How does a small helical protein grip a surface that offers only modest hydrophobic patches among many polar groups? On the 30S ribosomal protein S30 from Cytophagales, this site mixes proline and alanine with serine, glutamine and arginine. A binder must cover the nonpolar parts while replacing the hydrogen bonds that the polar parts make with water.

Target sequence: MQHSVDNIKMDIQTVGFSESPAIIAQVESELRRVMRFRQDIVAADVYLHEEGSNPENNKTVRWRLGIPGKDLFAEGSGPSWSSSLRDASEKLKRQFVD

Starting minibinder, 74 residues: MTLEEILKEIKNEILDLYEEYVDLYSVNSPAEKELLKEFAKAYDRVVDATSVEEAKRILKEFIEALERIKEKEQ

Predicted structure:
């Protein structure tokens, strides 16, 4: 599903669970946090996948951030969408030093 | 200001409060988990609200929940 965050188009795909307004808002909130550190982001794709029998690690978040000249990718996982989103965004932030 | 605009502002206030309060707690702590539950409840209800009075009640209940979680952190 396509969304808009501060004039950036974001595509959110969910697998294995029913999305809700609150989850979408959390994804948008996390993108805004990342954008504070990288202001040349032009597009974002996020993939939320819930699968597996381990409740402590069955929620996977994958990001692709489009910036001029390249894409940045990161994956995070955990027991909640909040923790998985934070795990993934921390890995994205580590790439900003390049 | 239209009904739609007022409801949007209240919805945005709930999100702003969530963003402010989530930074007070460690990731996956009991307080953070309770905050996420209360935020999801408030946010999902407010998107379905049909009046300003209903939306303001949802916001007030969320603020009260935020204070209870903060008091219980210890």
């Amino acid at each position: 599903m396509q969304h808009s965050v501060d004039n950036i188009k974001m595509d959110i795909q969910t697998v294995g669970f029913s999305e809700s307004p609150a989850i979408i808002a959390q994804v948008e909130s996390e993108l805004r946090r990342v954008m504070r550190f990288r202001q040349d982001i032009v597009a974002a794709d996020v993939y939320l996948h819930e699968e597996g029998s381990n409740p402590e690690n069955n929620k996977t978040v994958r990001w692709r951030l489009g910036i001029p000249g390249k894409d940045l990718f990161a994956e995070g996982s955990g027991p909640s969408w909040s923790s998985s989103l934070r795990d993934a965004s921390e890995k994205l932030k580590r790439q900003f030093v390049d | 200001m239209t009904l739609e605009e007022i409801l949007k502002e209240i919805k945005n206030e709930i999100l702003d409060l969530y963003e402010e309060y989530v930074d007070l707690y460690s990731v996956n702590s009991p307080a953070e988990k309770e905050l996420l539950k209360e935020f999801a409840k408030a946010y999902d209800r407010v998107v379905d609200a049909t009046s300003v009075e209903e939306a303001k009640r949802i916001l007030k209940e969320f603020i009260e929940a935020l204070e209870r979680i903060k008091e219980k952190e210890q």

All structures and binding verdicts here come from computation, not experiment. Each step mutates the binder and is compared with the working design, the best one so far.

## Step 1: positions 36 and 40

Q: What do Leu36→His and Ala40→Leu do in helix 2?

A: They are predicted to impair binding. Leu36 rests against target Ser82, and Ala40 only grazes target Ala22. A polar ring and added bulk may fit poorly here, but the variant has no reliable placement on the target to show it. The starting design stays.

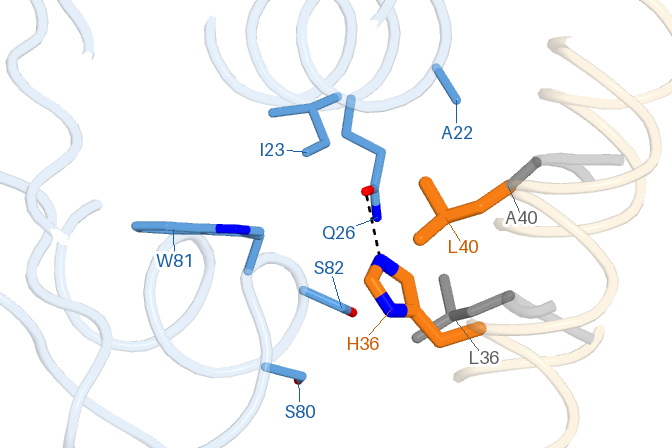
Leu36→His and Ala40→Leu near target Ala22, Gln26 and Ser82, with old side chains gray, new ones orange and target residues blue. Here and below, any dashes link polar atoms that lie close in one sampled model; a bond that most other predictions lack is treated as absent in the text.

## Step 2: positions 19 and 44

Q: How do Glu19→Asp and Asp44→Gly fare?

A: Predicted affinity decreases sharply. Glu19, in helix 1, hydrogen-bonds to target Ser29, while Asp44, in helix 2, bonds to the backbone of target Ala22. Aspartate has less reach than glutamate and glycine has no side chain, so both links may be lost, though the new arrangement is uncertain.

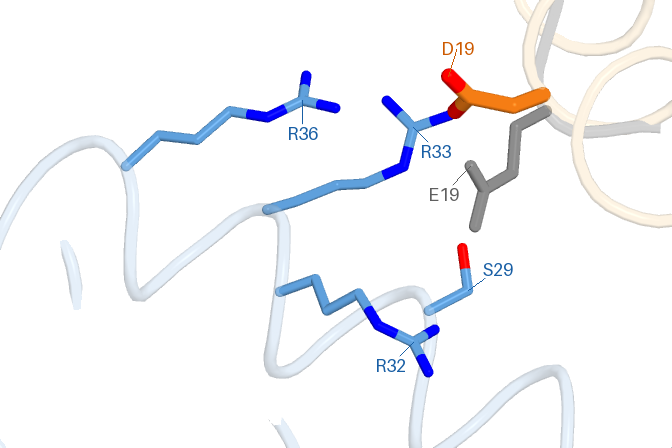
Glu19→Asp, overlaid on the earlier pose, near target Ser29 and Arg33.

## Step 3: positions 18, 19 and 39

Q: What follows from Tyr18→Ser, Glu19→Gln and Phe39→Leu?

A: The modelled interface deteriorates badly. Tyr18, in helix 1, touches and hydrogen-bonds to target Gln26, and Phe39, in helix 2, covers target Ala22 and Gln26. Removing both rings probably exposes this patch, but Glu19 also loses its charge, and no trustworthy complex separates the effects.

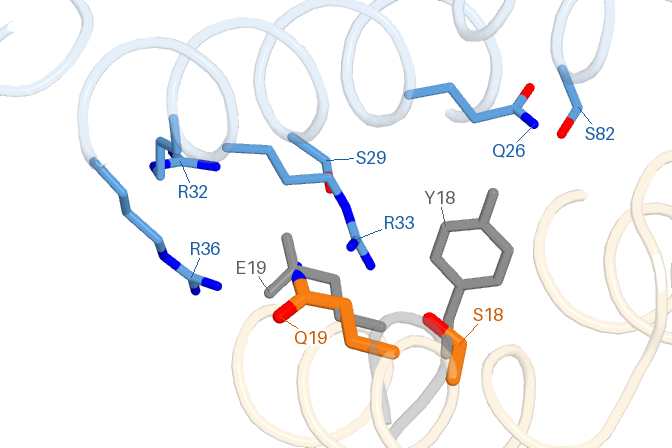
Glu19→Gln and Tyr18→Ser, overlaid on the earlier pose, near target Gln26 and Ser29.

## Step 4: positions 19 and 23

Q: What about Glu19→Ser with Asp23→Trp in helix 1?

A: The pair is expected to hurt greatly. Asp23 forms salt bridges with target Arg33 and Arg86, which tryptophan cannot do, and serine is much shorter than Glu19. The variant's position is unresolved, but removing acids beside arginines is a plausible cost.

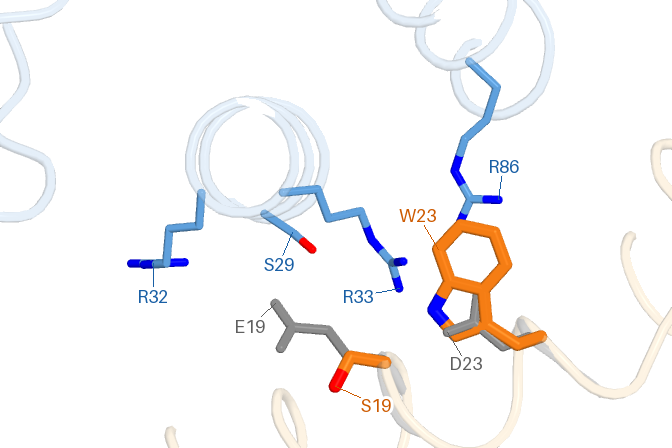
Asp23→Trp and Glu19→Ser, overlaid on the earlier pose, near target Ser29, Arg33 and Arg86.

## Step 5: positions 18 and 47

Q: How does the design respond to Tyr18→Ala and Val47→Ala?

A: It becomes inferior by the score. Val47, in helix 2, leans on target Pro21, as Tyr18 does on target Gln26. Trimming each to a methyl group probably leaves gaps, although no dependable model confirms them.

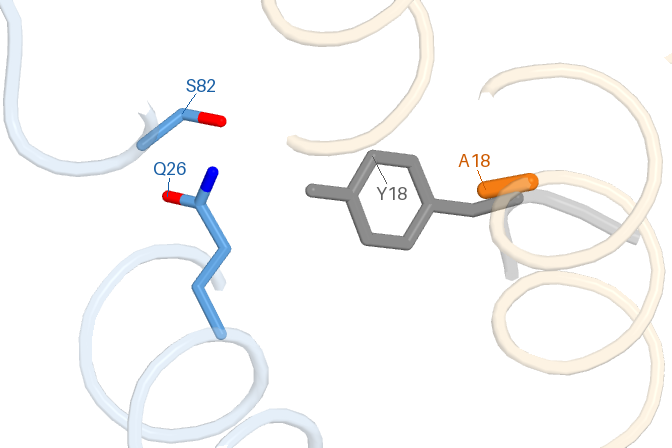
Tyr18→Ala, overlaid on the earlier pose, near target Gln26 and Ser82.

## Step 6: positions 18, 22 and 44

Q: What comes of Tyr18→His, Val22→Glu and Asp44→Phe?

A: Predicted affinity decreases. Val22, in helix 1, brushes target Arg33 and Arg86, so an acid looks reasonable there. However, phenylalanine cannot keep Asp44's hydrogen bond to target Ala22, and histidine offers target Gln26 a smaller ring. With the docking uncertain, no single mutation can be blamed.

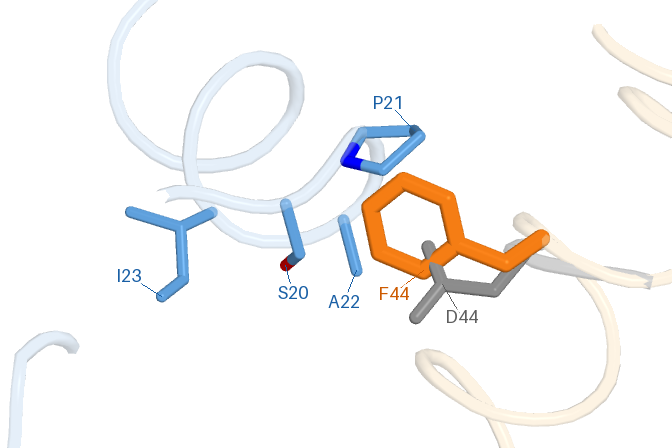
Asp44→Phe, overlaid on the earlier pose, near target Pro21 and Ala22.

## Step 7: positions 18 and 23

Q: What is the effect of Tyr18→His with Asp23→Glu?

A: The modelled interface deteriorates. Glutamate keeps the charge facing target Arg33 and Arg86 but carries it farther out, while histidine makes the ring against target Gln26 more polar. Either could spoil the fit, and the new contacts cannot be read reliably.

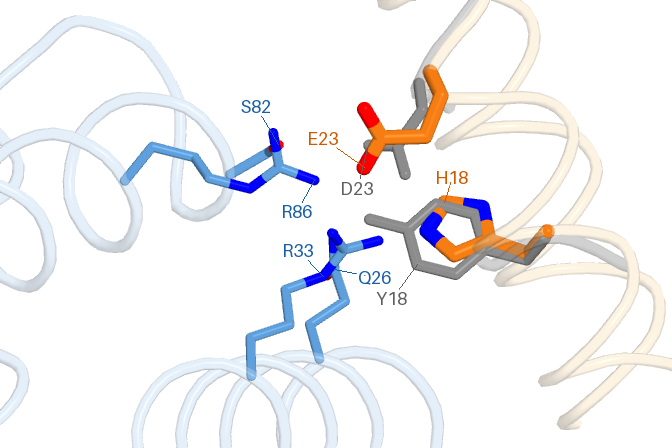
Tyr18→His and Asp23→Glu, overlaid on the earlier pose, near target Gln26, Arg33 and Arg86.

## Step 8: positions 28 and 44

Q: How do Asn28→Trp and Asp44→Trp turn out?

A: They are predicted to impair binding severely. Asn28, in the loop after helix 1, skims target Pro79, Ser80 and Ser83, and Asp44 sits against target Pro21. Tryptophan may be too bulky for either place, although no credible complex emerges to demonstrate a clash.

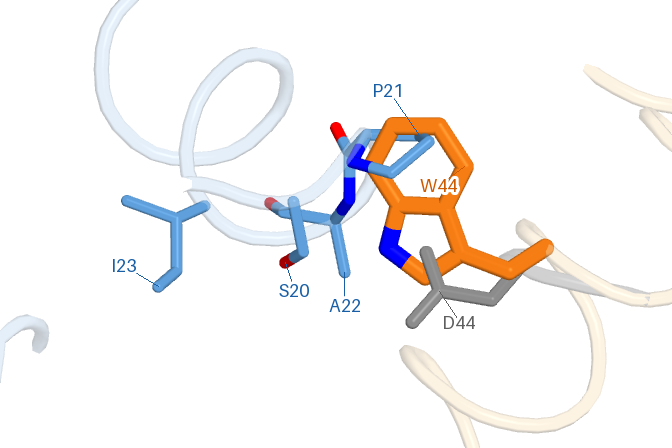
Asp44→Trp, overlaid on the earlier pose, near target Ser20, Pro21 and Ala22.

## Step 9: positions 22, 28 and 47

Q: What happens with Val22→Ser, Asn28→His and Val47→Ala?

A: The variant is far inferior by the score. Val22 and Asn28 make only marginal contacts, whereas Val47 lies against target Pro21. Losing that nonpolar cover may matter again, as may a ring in the loop, but the binding mode is too uncertain to tell.

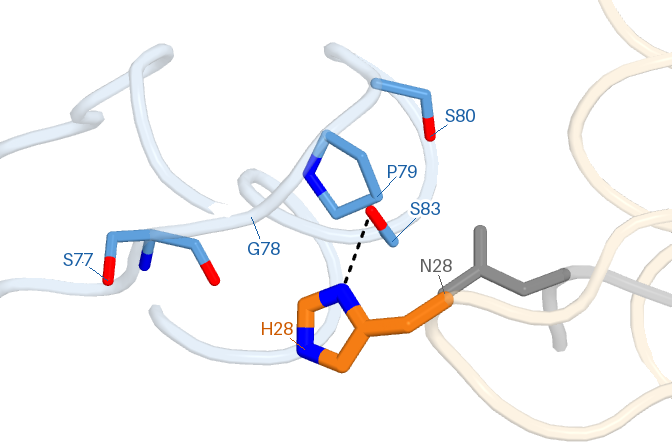
Asn28→His near target Pro79, Ser80 and Ser83.

## Step 10: positions 36 and 39

Q: What do Leu36→Lys and Phe39→Leu bring?

A: Predicted affinity decreases steeply, and the binder finds no clear placement. Lysine puts a positive charge where Leu36 meets target Ser82, perhaps without a suitable partner. Leucine also lacks the flat face that Phe39 lays over target Ala22 and Gln26. The working design is unchanged.

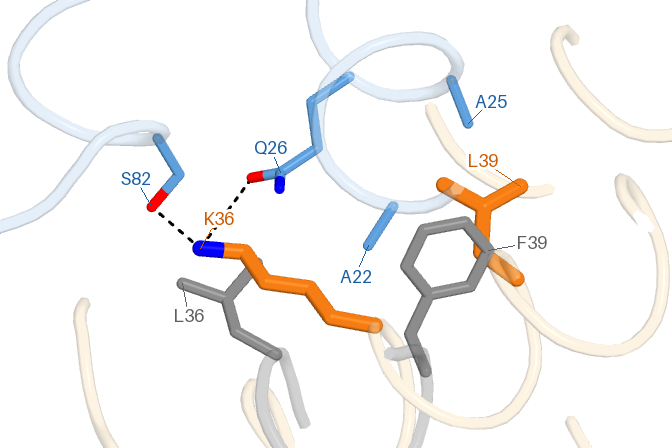
Leu36→Lys and Phe39→Leu near target Ala22, Gln26 and Ser82.

## Step 11: positions 18 and 19

Q: How do Tyr18→Trp and Glu19→Arg compare?

A: They are expected to hurt substantially. Tryptophan enlarges the ring beside target Gln26, and arginine reverses the charge near target Ser29 and Arg33. Crowding and repulsion are both possible, though neither can be checked in so uncertain a model.

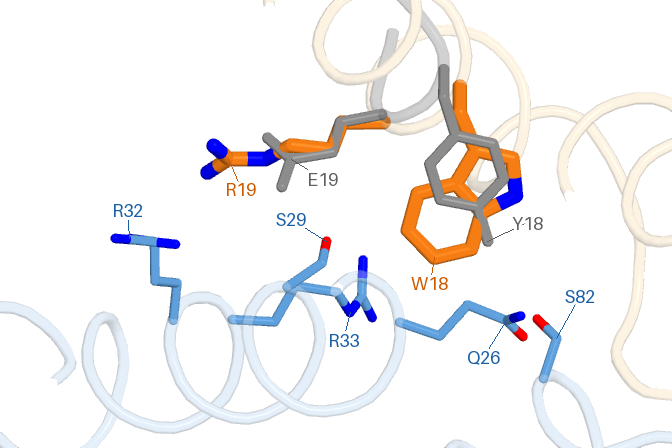
Tyr18→Trp and Glu19→Arg near target Gln26, Ser29 and Arg33.

## Step 12: positions 15 and 19

Q: What results from Leu15→Phe and Glu19→Leu?

A: The modelled interface deteriorates greatly, with no well-defined docking. Leu15, in helix 1, has only glancing contact with target Ala25 and Arg32, so the value of a ring there is unclear. Leucine cannot supply Glu19's side-chain hydrogen bond to target Ser29, which may contribute.

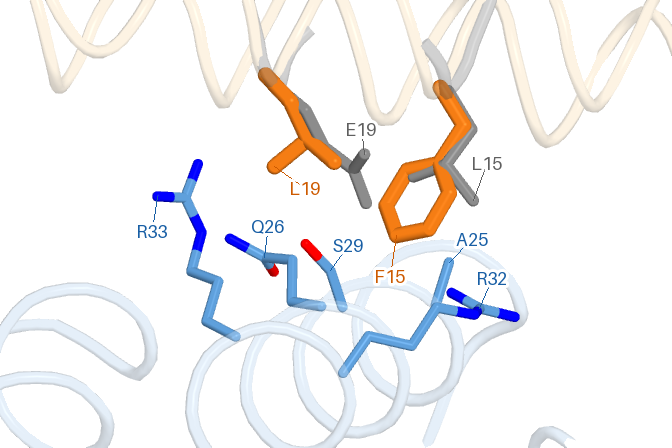
Leu15→Phe and Glu19→Leu, overlaid on the earlier pose, near target Ala25, Ser29 and Arg32.

## Step 13: positions 18, 36 and 44

Q: What do Tyr18→Phe, Leu36→Glu and Asp44→Asn do together?

A: Predicted affinity increases sharply, and this becomes the working design. Where Leu36 merely touched target Ser82, Glu36 hydrogen-bonds to target Gln26 and Ser82 and to the backbone of target Trp81 and Ser82. It also nestles against target Gln26, Ser80 and Trp81. A carboxylate suits the start of a helix, where backbone NH groups lack partners, which may explain why histidine and lysine offered no such benefit.

Phe18 gives up tyrosine's hydrogen bond but stays against target Gln26. Asn44 keeps the bond to target Ala22's backbone while losing contact with target Pro21. Elsewhere, binder Asn28 and Glu32 gain hydrogen bonds to target Ser83 and Ser80, respectively, and binder Lys33 gains a salt bridge to target Glu56. Glu36 shows the richest change, but the credit belongs to the combination.

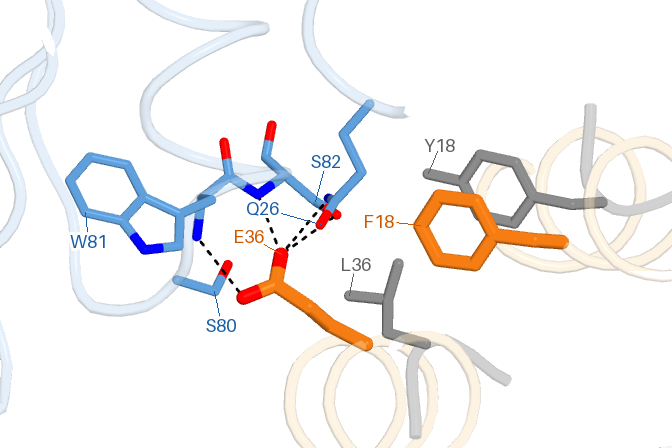
Leu36→Glu and Tyr18→Phe near target Gln26, Ser80, Trp81 and Ser82.

## Step 14: positions 19, 27 and 43

Q: Where do Glu19→Gln, Val27→Tyr and Tyr43→Trp lead?

A: The result is far inferior by the score. Tyr43, in helix 2, spans target Pro21, Ala22 and Ala25, and Val27, in the loop, touches target Ser83. Larger side chains may overfill these places, and Glu19 loses its charge beside target Ser29. No reliable structure distinguishes these causes.

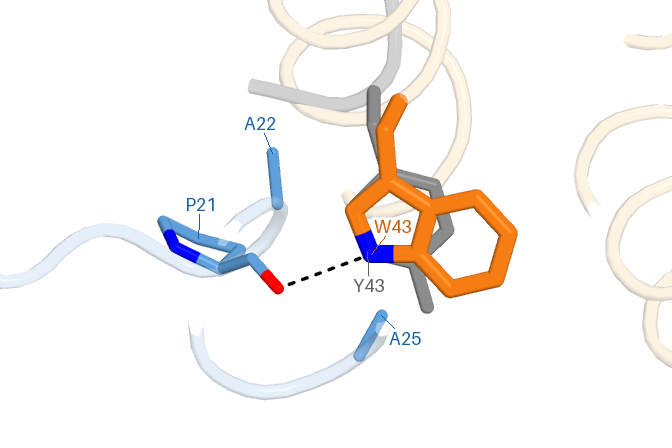
Tyr43→Trp near target Pro21, Ala22 and Ala25.

## Step 15: positions 18 and 39

Q: What about Phe18→Arg with Phe39→Thr?

A: They are predicted to impair binding heavily. Both phenylalanines lie against target Gln26, and Phe39 also covers target Ala22. A flexible cation and a small polar side chain probably cannot replace those surfaces, though the variant's orientation is unsettled.

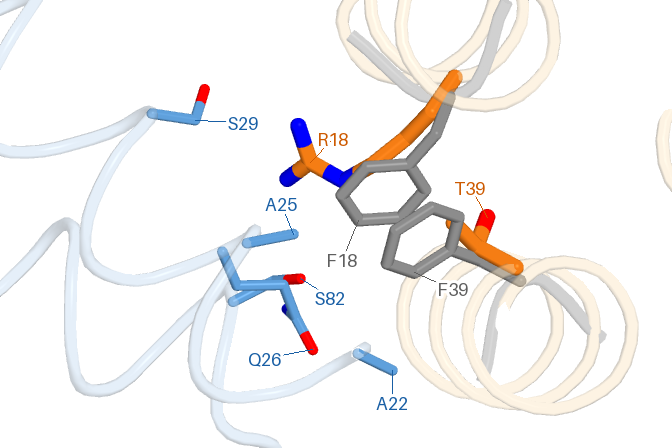
Phe18→Arg and Phe39→Thr, overlaid on the earlier pose, near target Ala22 and Gln26.

## Step 16: positions 27 and 28

Q: What follows from Val27→Glu and Asn28→Gly in the loop?

A: The modelled interface improves, and both mutations join the working design. The contacts do not explain why. Val27's contact with target Ser83 gives way to Glu27 just grazing target Ser83 and Arg86. Asn28 touched target Pro79 and hydrogen-bonded to target Ser83, whereas Gly28 only brushes them and target Glu56. Glycine may ease the turn, or the acid may benefit from the nearby arginine.

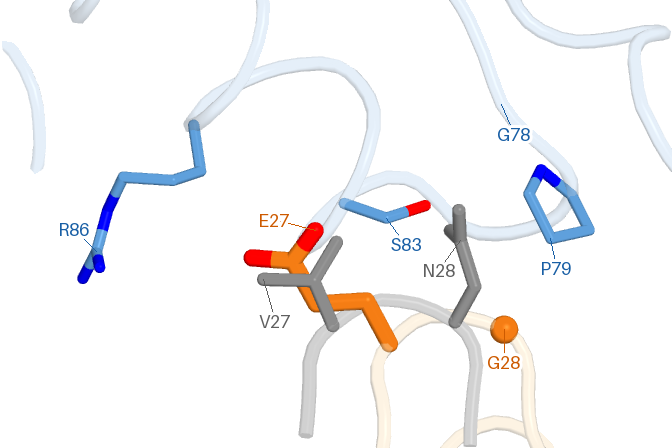
Asn28→Gly and Val27→Glu near target Pro79, Ser83 and Arg86.

## Step 17: positions 36 and 47

Q: How do Glu36→Asn and Val47→Ala fare?

A: Predicted affinity decreases dramatically, and no convincing complex forms. Shorter and neutral, asparagine probably cannot reproduce Glu36's bonds to target Gln26, Trp81 and Ser82. Alanine also offers less cover for target Pro21, so the loss cannot be assigned to position 36 alone.

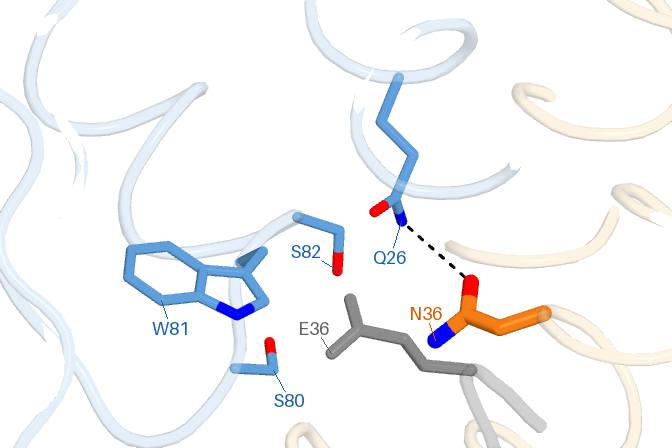
Glu36→Asn near target Gln26, Trp81 and Ser82.

## Step 18: positions 19, 33 and 39

Q: What is the effect of Glu19→Gln, Lys33→Glu and Phe39→Met?

A: They are expected to hurt considerably. Gln19 hydrogen-bonds to target Arg33 instead of Ser29. Binder Glu33, in helix 2, still touches target Pro79 but loses the salt bridge to target Glu56, which it may now repel. Met39 keeps contact with target Gln26 but not Ala22, and binder Phe18 loses its contact with target Gln26. These losses probably add up.

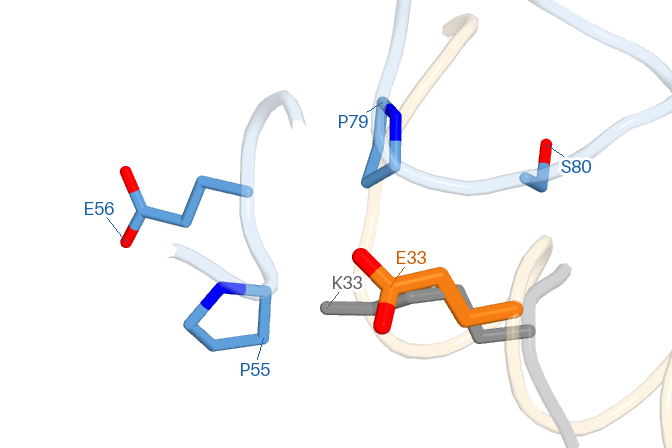
Lys33→Glu near target Glu56 and Pro79.

## What the target wants

The best design comes from step 16. It carries Tyr18→Phe, Val27→Glu, Asn28→Gly, Leu36→Glu and Asp44→Asn, is far superior to the start by the score, and has a confidently predicted interface.

Final sequence: MTLEEILKEIKNEILDLFEEYVDLYSEGSPAEKELEKEFAKAYNRVVDATSVEEAKRILKEFIEALERIKEKEQ

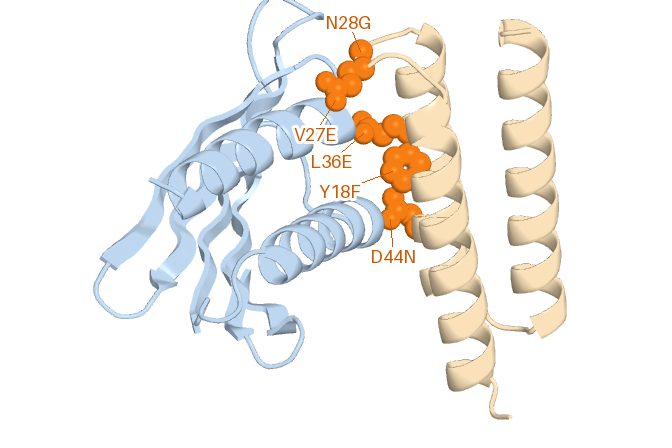
The final complex, with the target pale blue, the binder pale orange and side chains that differ from the start shown as orange spheres.

The predictions favor aromatic and nonpolar cover for the target helix running from Pro21 to Ser29. Binder Phe18 and Phe39 lie against target Gln26, Tyr43 spans target Pro21, Ala22 and Ala25, and Val47 meets target Pro21.

Around this cover, they favor polar groups of the proper length and charge. Binder Glu36 links target Gln26 to Trp81 and Ser82, Glu19 bonds to target Ser29, and Glu32 bonds to target Ser80. Lys33 pairs with target Glu56, and Asn44 meets the backbone of target Ala22. In the loop, Glu27 and Gly28 are favored together despite making little contact.

Since every step combines mutations, the warnings are tentative. The predictions discourage replacing Glu19 or Asp23, although the latter's salt bridges are not among the final contacts. They also disfavor removing the rings at 18 and 39, shrinking Val47, reversing the charge at 33, placing histidine, lysine or asparagine at 36, and adding bulky rings at 27, 28 or 44.